Client: Which surface of the ribonuclease P protein component from Alphaproteobacteria does this 70-residue minibinder cover?

Target: MKLPTIKKRKDFVLSNKFGYKIFNKNFILQKYNQNEQKEPSLKFGFTATKRIGNAVHRNRAKRRMRALISLFLKENRLLFDHTSSYVLVAKKSLVKASFFDLKTEMKECLNKS

Starting binder: DDLEDLLEKLIDSPDGAVDVNDEDDVANFLGDFLAANGIASPKILKKFIKLFNKYIDAIIAEALDDDDDD

Modelled complex:
């Protein structure tokens, strides 16, 4: 599994400040169009709040979000804007949510964004 | 106090998704929730919107401070 991931904290900060945000039950999707950058490319960031619990729960949440994005990339890469970065912020409920519900919510988020 | 309890209830079981960047979508989403909980005050809705936006900003800021160390 080789996702193009955000490597620089600066890119997370830009997504937080200027990104388009969709709030869902299990996560927040941030989409930031990198048009003003020299080499825009599709990148993903995965993070979780301390409100989820300990590091084990936070890491599980991140793994589930990575699996979710990998699924959508394999099924249809055109669902994503290839000049944008996407950051998923896991909420507490994501740890125990059904993967079916996560897929449904992600599809809704991509349609709204 | 009561609004903060309602915010926790919303966050734990929201009914659908909301576009945080769309003020009308946020107002409708939060207004519908408050109405379902017996509250129809525009003044309370304004306060609830502020609490919701503050929560969104805080959760994202907290997540930025949680780096994975290998």
């Amino acid at each position: 599994m080789k996702l193009p991931t955000i490597k620089k904290r600066k890119d997370f900060v830009l997504s937080n400040k200027f990104g388009y945000k969709i709030f869902n039950k299990n996560f927040i999707l941030q989409k930031y169009n990198q048009n003003e950058q020299k080499e825009p490319s599709l990148k993903f960031g995965f993070t979780a709040t301390k409100r989820i619990g300990n590091a084990v729960h936070r890491n599980r949440a991140k793994r589930r979000m990575r699996a979710l994005i990998s699924l959508f990339l394999k099924e249809n890469r055109l669902l994503f804007d290839h000049t944008s970065s996407y950051v998923l912020v896991a909420k507490k409920s994501l740890v125990k949510a059904s993967f079916f519900d996560l897929k449904t919510e992600m599809k809704e988020c991509l349609n709204k964004s | 106090d009561d609004l903060e309890d309602l915010l926790e209830k919303l966050i734990d079981s929201p009914d659908g998704a909301v576009d945080v960047n769309d003020e009308d979508d946020v107002a409708n989403f939060l207004g519908d929730f408050l109405a379902a909980n017996g509250i129809a005050s525009p003044k309370i809705l304004k306060k609830f919107i502020k609490l919701f936006n503050k929560y969104i900003d805080a959760i994202i800021a907290e997540a930025l401070d949680d780096d994975d160390d290998d």

Consultant: A binder loop pairs with the target strand carrying Tyr20, Lys21 and Phe23. The binder's third helix crosses the neighbouring strands toward target Phe12, Val13 and several lysines and arginines. All structures and binding effects here are computed, not measured.

Client: What does Phe29→Lys do? In the binder's second helix, the phenylalanine rests against target Phe23.

Consultant: This variant is expected to be a stronger binder and becomes the running best. Lys29 loses that contact and sits near the like-charged target Lys112, so its contacts don't explain the gain.

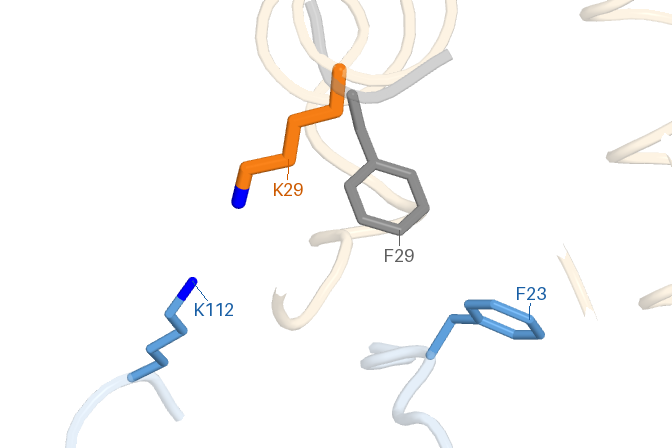
Phe29→Lys near target Phe23 and Lys112, with the old side chain gray, the new one orange and target residues blue. Here and below, any dashes link polar atoms that lie close in one sampled model; the text goes by what most predictions agree on, which may be fewer bonds.

Client: And Asp24→Ala, in the same helix, where the aspartate has no lasting target contact?

Consultant: A weaker binder is expected, so Asp24 stays. Alanine makes no steady contact either; perhaps the aspartate stabilizes the binder's own helix.

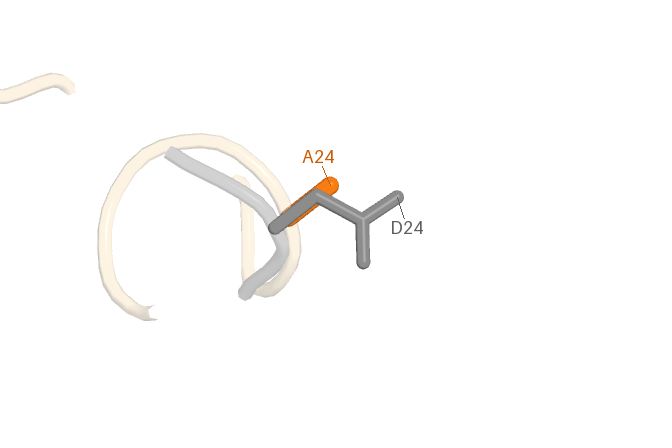
Asp24→Ala, with no target residue close enough to draw.

Client: What about Ile11→Leu + Tyr55→Thr + Ile60→Leu? Ile11, in the first helix, touches target Phe23 and Lys91. In the third, Tyr55 grazes target Phe23 and Arg51, while Ile60 lies against target Asn16, Lys21, Ile28 and Gln30.

Consultant: Expected binding is about the same, and none is kept. Leu11 retains its contacts, Thr55 has no steady ones, and Leu60 meets target Asn16, Lys21, Ile28 and Val89. The leucines probably supply comparable nonpolar bulk.

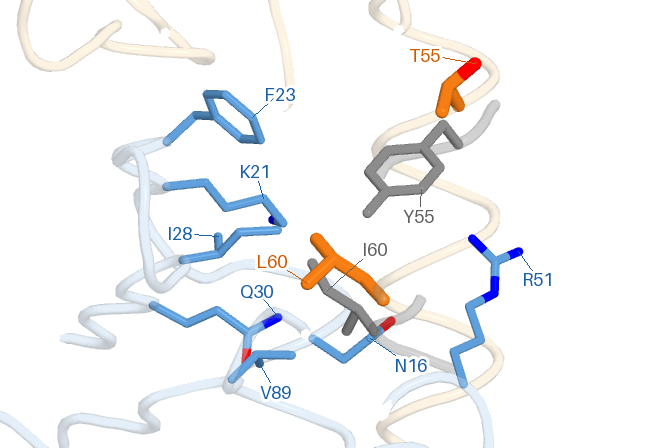
Ile60→Leu + Tyr55→Thr amid target Asn16, Lys21, Phe23, Ile28, Gln30, Arg51 and Val89.

Client: How does Asp19→Glu + Val20→Ala + Asp70→Pro fare? In the binder's loop, Asp19 hydrogen-bonds to target Tyr20, and Val20 pairs backbones with target Lys21 and touches Phe23. Terminal Asp70 brushes target Ile6 and Lys7.

Consultant: It is expected to be a much weaker binder and is dropped. The binder shifts and the backbone pairing is lost: Glu19 only grazes target Lys21, and Ala20 and Pro70 hold nothing steadily. Loop disruption is a likely cause, though no single substitution can be blamed.

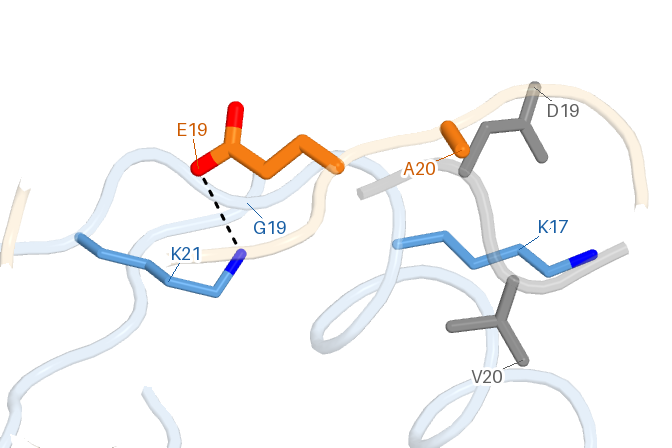
Asp19→Glu + Val20→Ala near target Lys17, Gly19 and Lys21, with the old binder laid onto the new pose.

Client: And Val20→Asp alone, replacing that valine against target Lys21 and Phe23?

Consultant: The expectation is a much weaker binder, so Val20 stays. The variant cannot be placed reliably on the target. Partly burying a charge beside the paired backbones may be too costly.

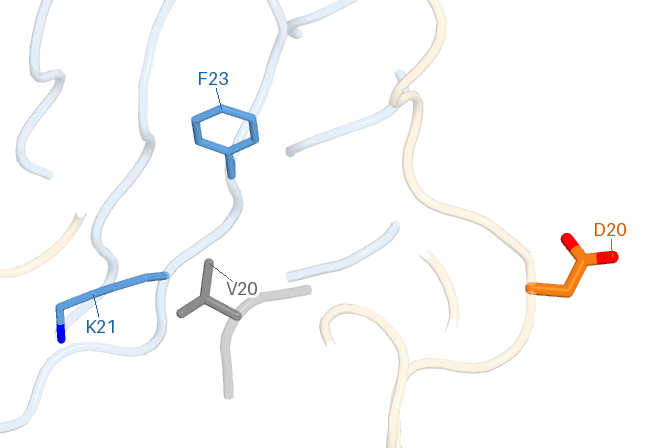
Val20→Asp beside target Lys21 and Phe23, with the variant laid onto the earlier design's pose.

Client: What of Ala17→Phe? This loop alanine lightly touches target Ile22, Phe23, Asn24 and Lys112.

Consultant: That too is expected to be a much weaker binder and is discarded. No dependable binding arrangement emerges; the ring probably lacks room.

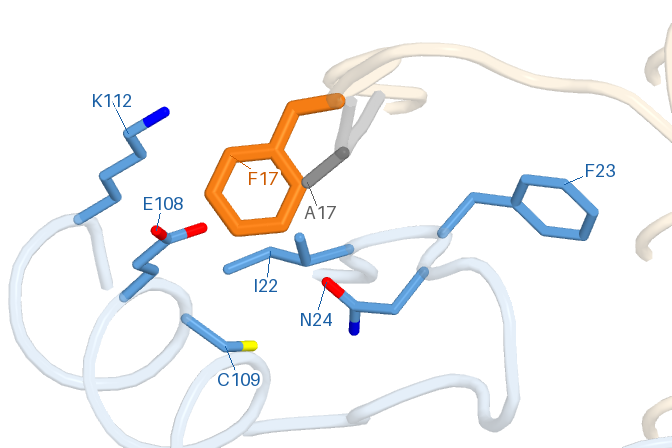
Ala17→Phe among target Ile22, Phe23, Asn24, Glu108, Cys109 and Lys112.

Client: And Asp12→Glu, where the first helix skims target Lys25?

Consultant: No real change in binding is expected, and Asp12 remains. Glutamate keeps the charge and the same marginal contact, which may be why.

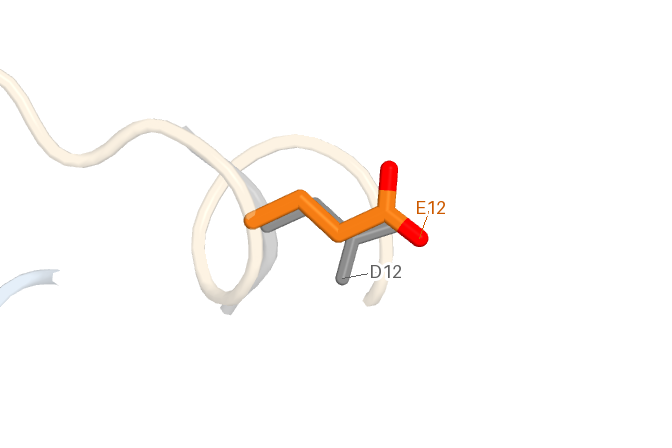
Asp12→Glu, with no target residue near enough to show.

Client: What happens with Asp66→Ala? Late in the third helix, the aspartate hydrogen-bonds to the backbone of target Ala48 and forms a salt bridge with Lys62.

Consultant: A stronger binder is expected, and Ala66 joins Lys29 in the running best. Alanine gives up both polar contacts and nestles against target Lys50. It may help by favoring the helix and easing repulsion within the binder's acidic end.

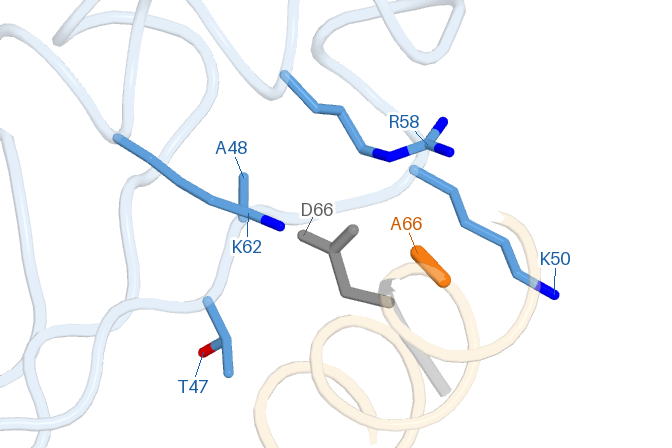
Asp66→Ala with target Thr47, Ala48, Lys50, Arg58 and Lys62.

Client: How about Val18→Ile? This loop valine pairs backbones with target Phe23 and leans on that residue.

Consultant: It is expected to be an equally strong binder and is not adopted here. Both interactions persist, suggesting that either branched side chain fits.

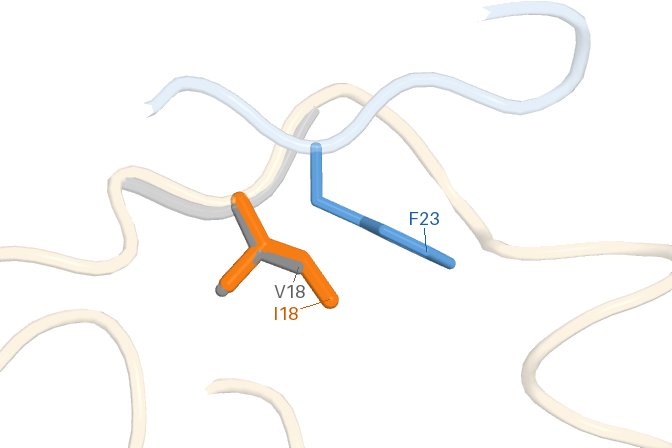
Val18→Ile beside target Phe23.

Client: And Ile59→Glu, where the third helix rests on target Thr49?

Consultant: Predicted binding holds level, so Ile59 stays. Glutamate still touches target Thr49 and adds a salt bridge to Arg51, but the cost of shedding water may cancel that benefit.

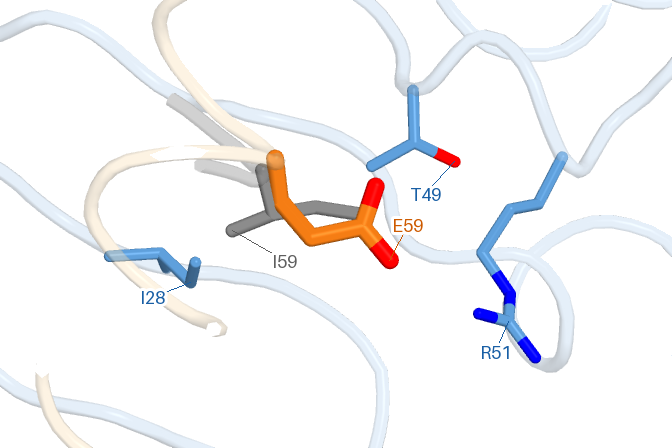
Ile59→Glu near target Ile28, Thr49 and Arg51.

Client: What does Ala17→Ser do to the loop's light contact with target Ile22, Phe23, Asn24 and Lys112?

Consultant: The variant is expected to be a comparable binder and is not kept. Serine hydrogen-bonds to target Lys112 and seems small enough to fit, without adding much.

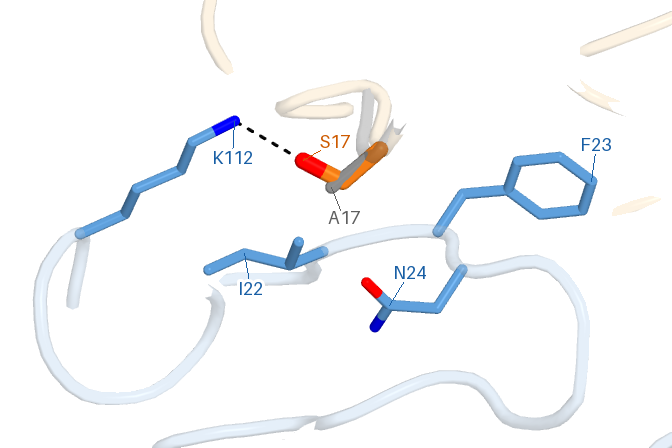
Ala17→Ser near target Ile22, Phe23, Asn24 and Lys112.

Client: What about Ile11→Val + Phe52→His + Asp68→Pro? Ile11 and third-helix Phe52 both contact target Phe23, Ile11 also bonds to target Lys91, and Asp68 in the tail pairs with target Arg9.

Consultant: Together they are expected to make a much weaker binder, and all are dropped. Val11 keeps its contacts, but Pro68 loses the salt bridge and His52 scarcely reaches target Phe23, from which binder Val18 and Val20 also withdraw. A loosened nonpolar cluster is plausible, though the substitutions aren't separated.

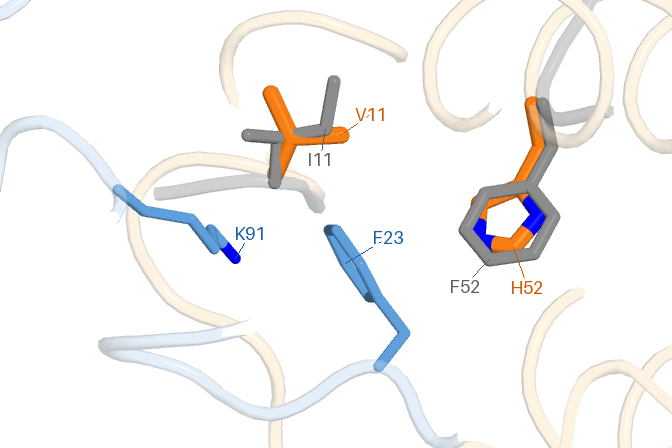
Ile11→Val + Phe52→His with target Phe23 and Lys91.

Client: And Ala17→Asp, at that alanine bordering target Ile22 through Asn24 and Lys112?

Consultant: This one is expected to be a weaker binder and is set aside. Aspartate touches target Ile22 and forms a salt bridge with Lys112, but it also approaches target Glu108, whose repulsion may outweigh both.

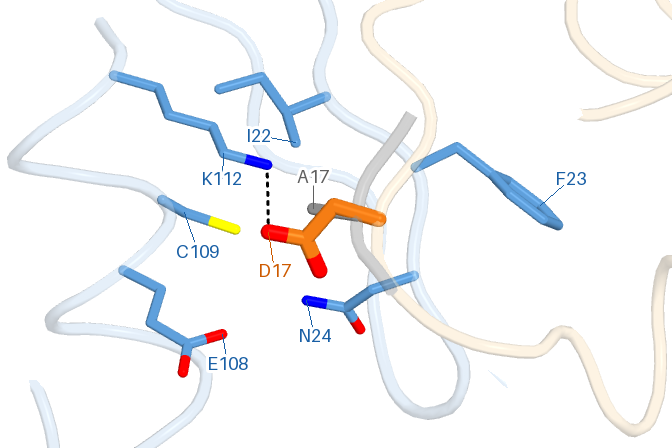
Ala17→Asp among target Ile22, Phe23, Asn24, Glu108, Cys109 and Lys112.

Client: How does Val18→Pro fare, at the valine paired with target Phe23?

Consultant: A much weaker binder is expected, so proline is rejected. The binder shifts, Pro18 has no steady contact, and binder Asp19 lets go of target Tyr20. Proline lacks an amide hydrogen and restricts the backbone, which probably breaks the pairing.

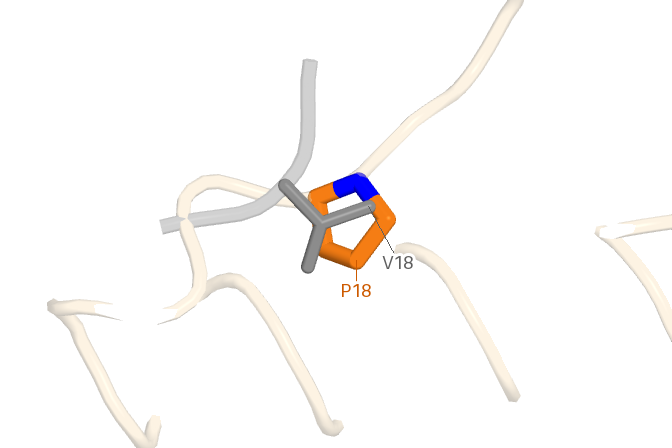
Val18→Pro, with the old binder laid onto the new pose and no target residue close enough to draw.

Client: And Val18→Ile + Asp19→Val + Leu64→Ile? Val18 pairs with target Phe23, Asp19 hydrogen-bonds to target Tyr20, and third-helix Leu64 sits against target Arg9, Phe12 and Val13.

Consultant: This variant is expected to be a stronger binder, and all three enter the running best. Both isoleucines preserve the earlier contacts, while Val19 lies against target Tyr20 without the hydrogen bond. Valine's preference for strands may help. Val18→Ile was neutral alone, but the other two cannot be disentangled.

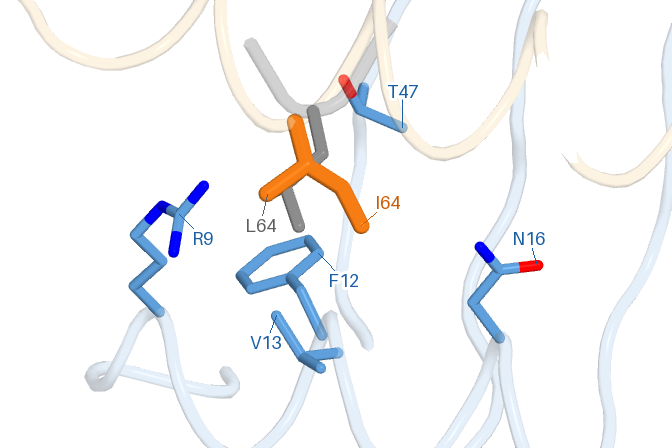
Leu64→Ile with target Arg9, Phe12, Val13, Asn16 and Thr47.

Client: What does Ala17→Ser do in this setting, where the alanine rests against target Lys112?

Consultant: It is expected to be neither a stronger nor a weaker binder, and Ala17 stays. The hydrogen bond to target Lys112 reappears, perhaps merely replacing bonds to water.

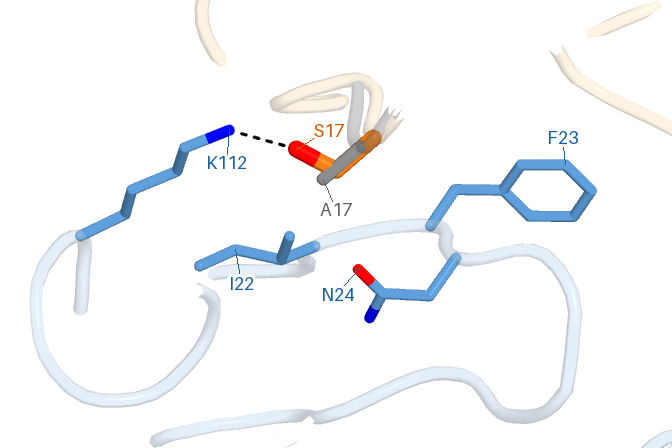
Ala17→Ser beside target Ile22, Phe23, Asn24 and Lys112.

Client: And Asp2→Thr, near the binder's amino terminus, with no stable target contact?

Consultant: Expected binding is essentially unchanged, so Asp2 is retained. Threonine also stays clear of the target, which likely explains it.

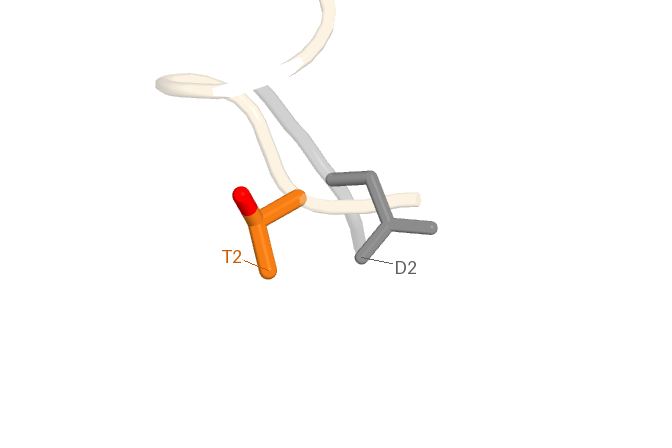
Asp2→Thr, with no target residue within drawing range.

Client: Which design comes out best overall?

Consultant: The one carrying Val18→Ile + Asp19→Val + Phe29→Lys + Leu64→Ile + Asp66→Ala, which is expected to be a much stronger binder than the start.

Final binder: DDLEDLLEKLIDSPDGAIVVNDEDDVANKLGDFLAANGIASPKILKKFIKLFNKYIDAIIAEAIDADDDD

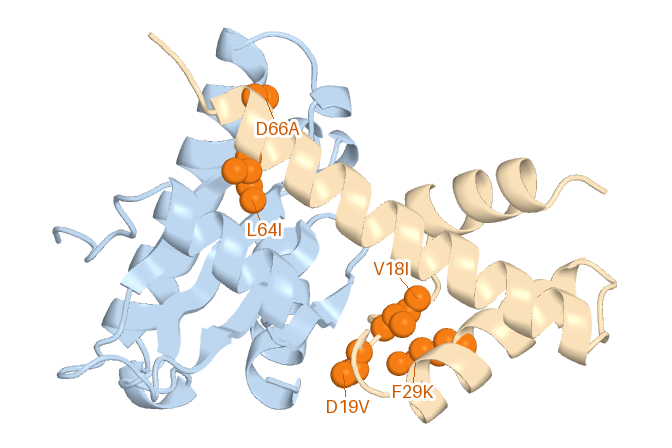
The final complex, with the target pale blue, the binder pale orange and side chains that differ from the start as orange spheres.

Client: What does this target want from a binder?

Consultant: The predictions favor a loop whose backbone pairs with target Phe23 and Lys21, using branched nonpolar residues at binder positions 18 and 20, with valine suitable between them. Position 17 suits something small and uncharged. Binder Ile11, Pro14, Ile18, Phe52 and Ile56 surround target Phe23, while binder Ile59, Ile60 and Ile64 extend the nonpolar face along the third helix.

They also favor lysine over phenylalanine at binder position 29, alanine over aspartate at 66, and keeping Asp24. Binder Asp65, Asp67 and Asp68 meet the basic patch of target Arg9, Arg58 and Lys62, though an added salt bridge elsewhere need not help. In the binder, the predictions argue against bulk or negative charge at 17, proline at 18, aspartate at 20, and combinations that strip much of the nonpolar cover from target Phe23.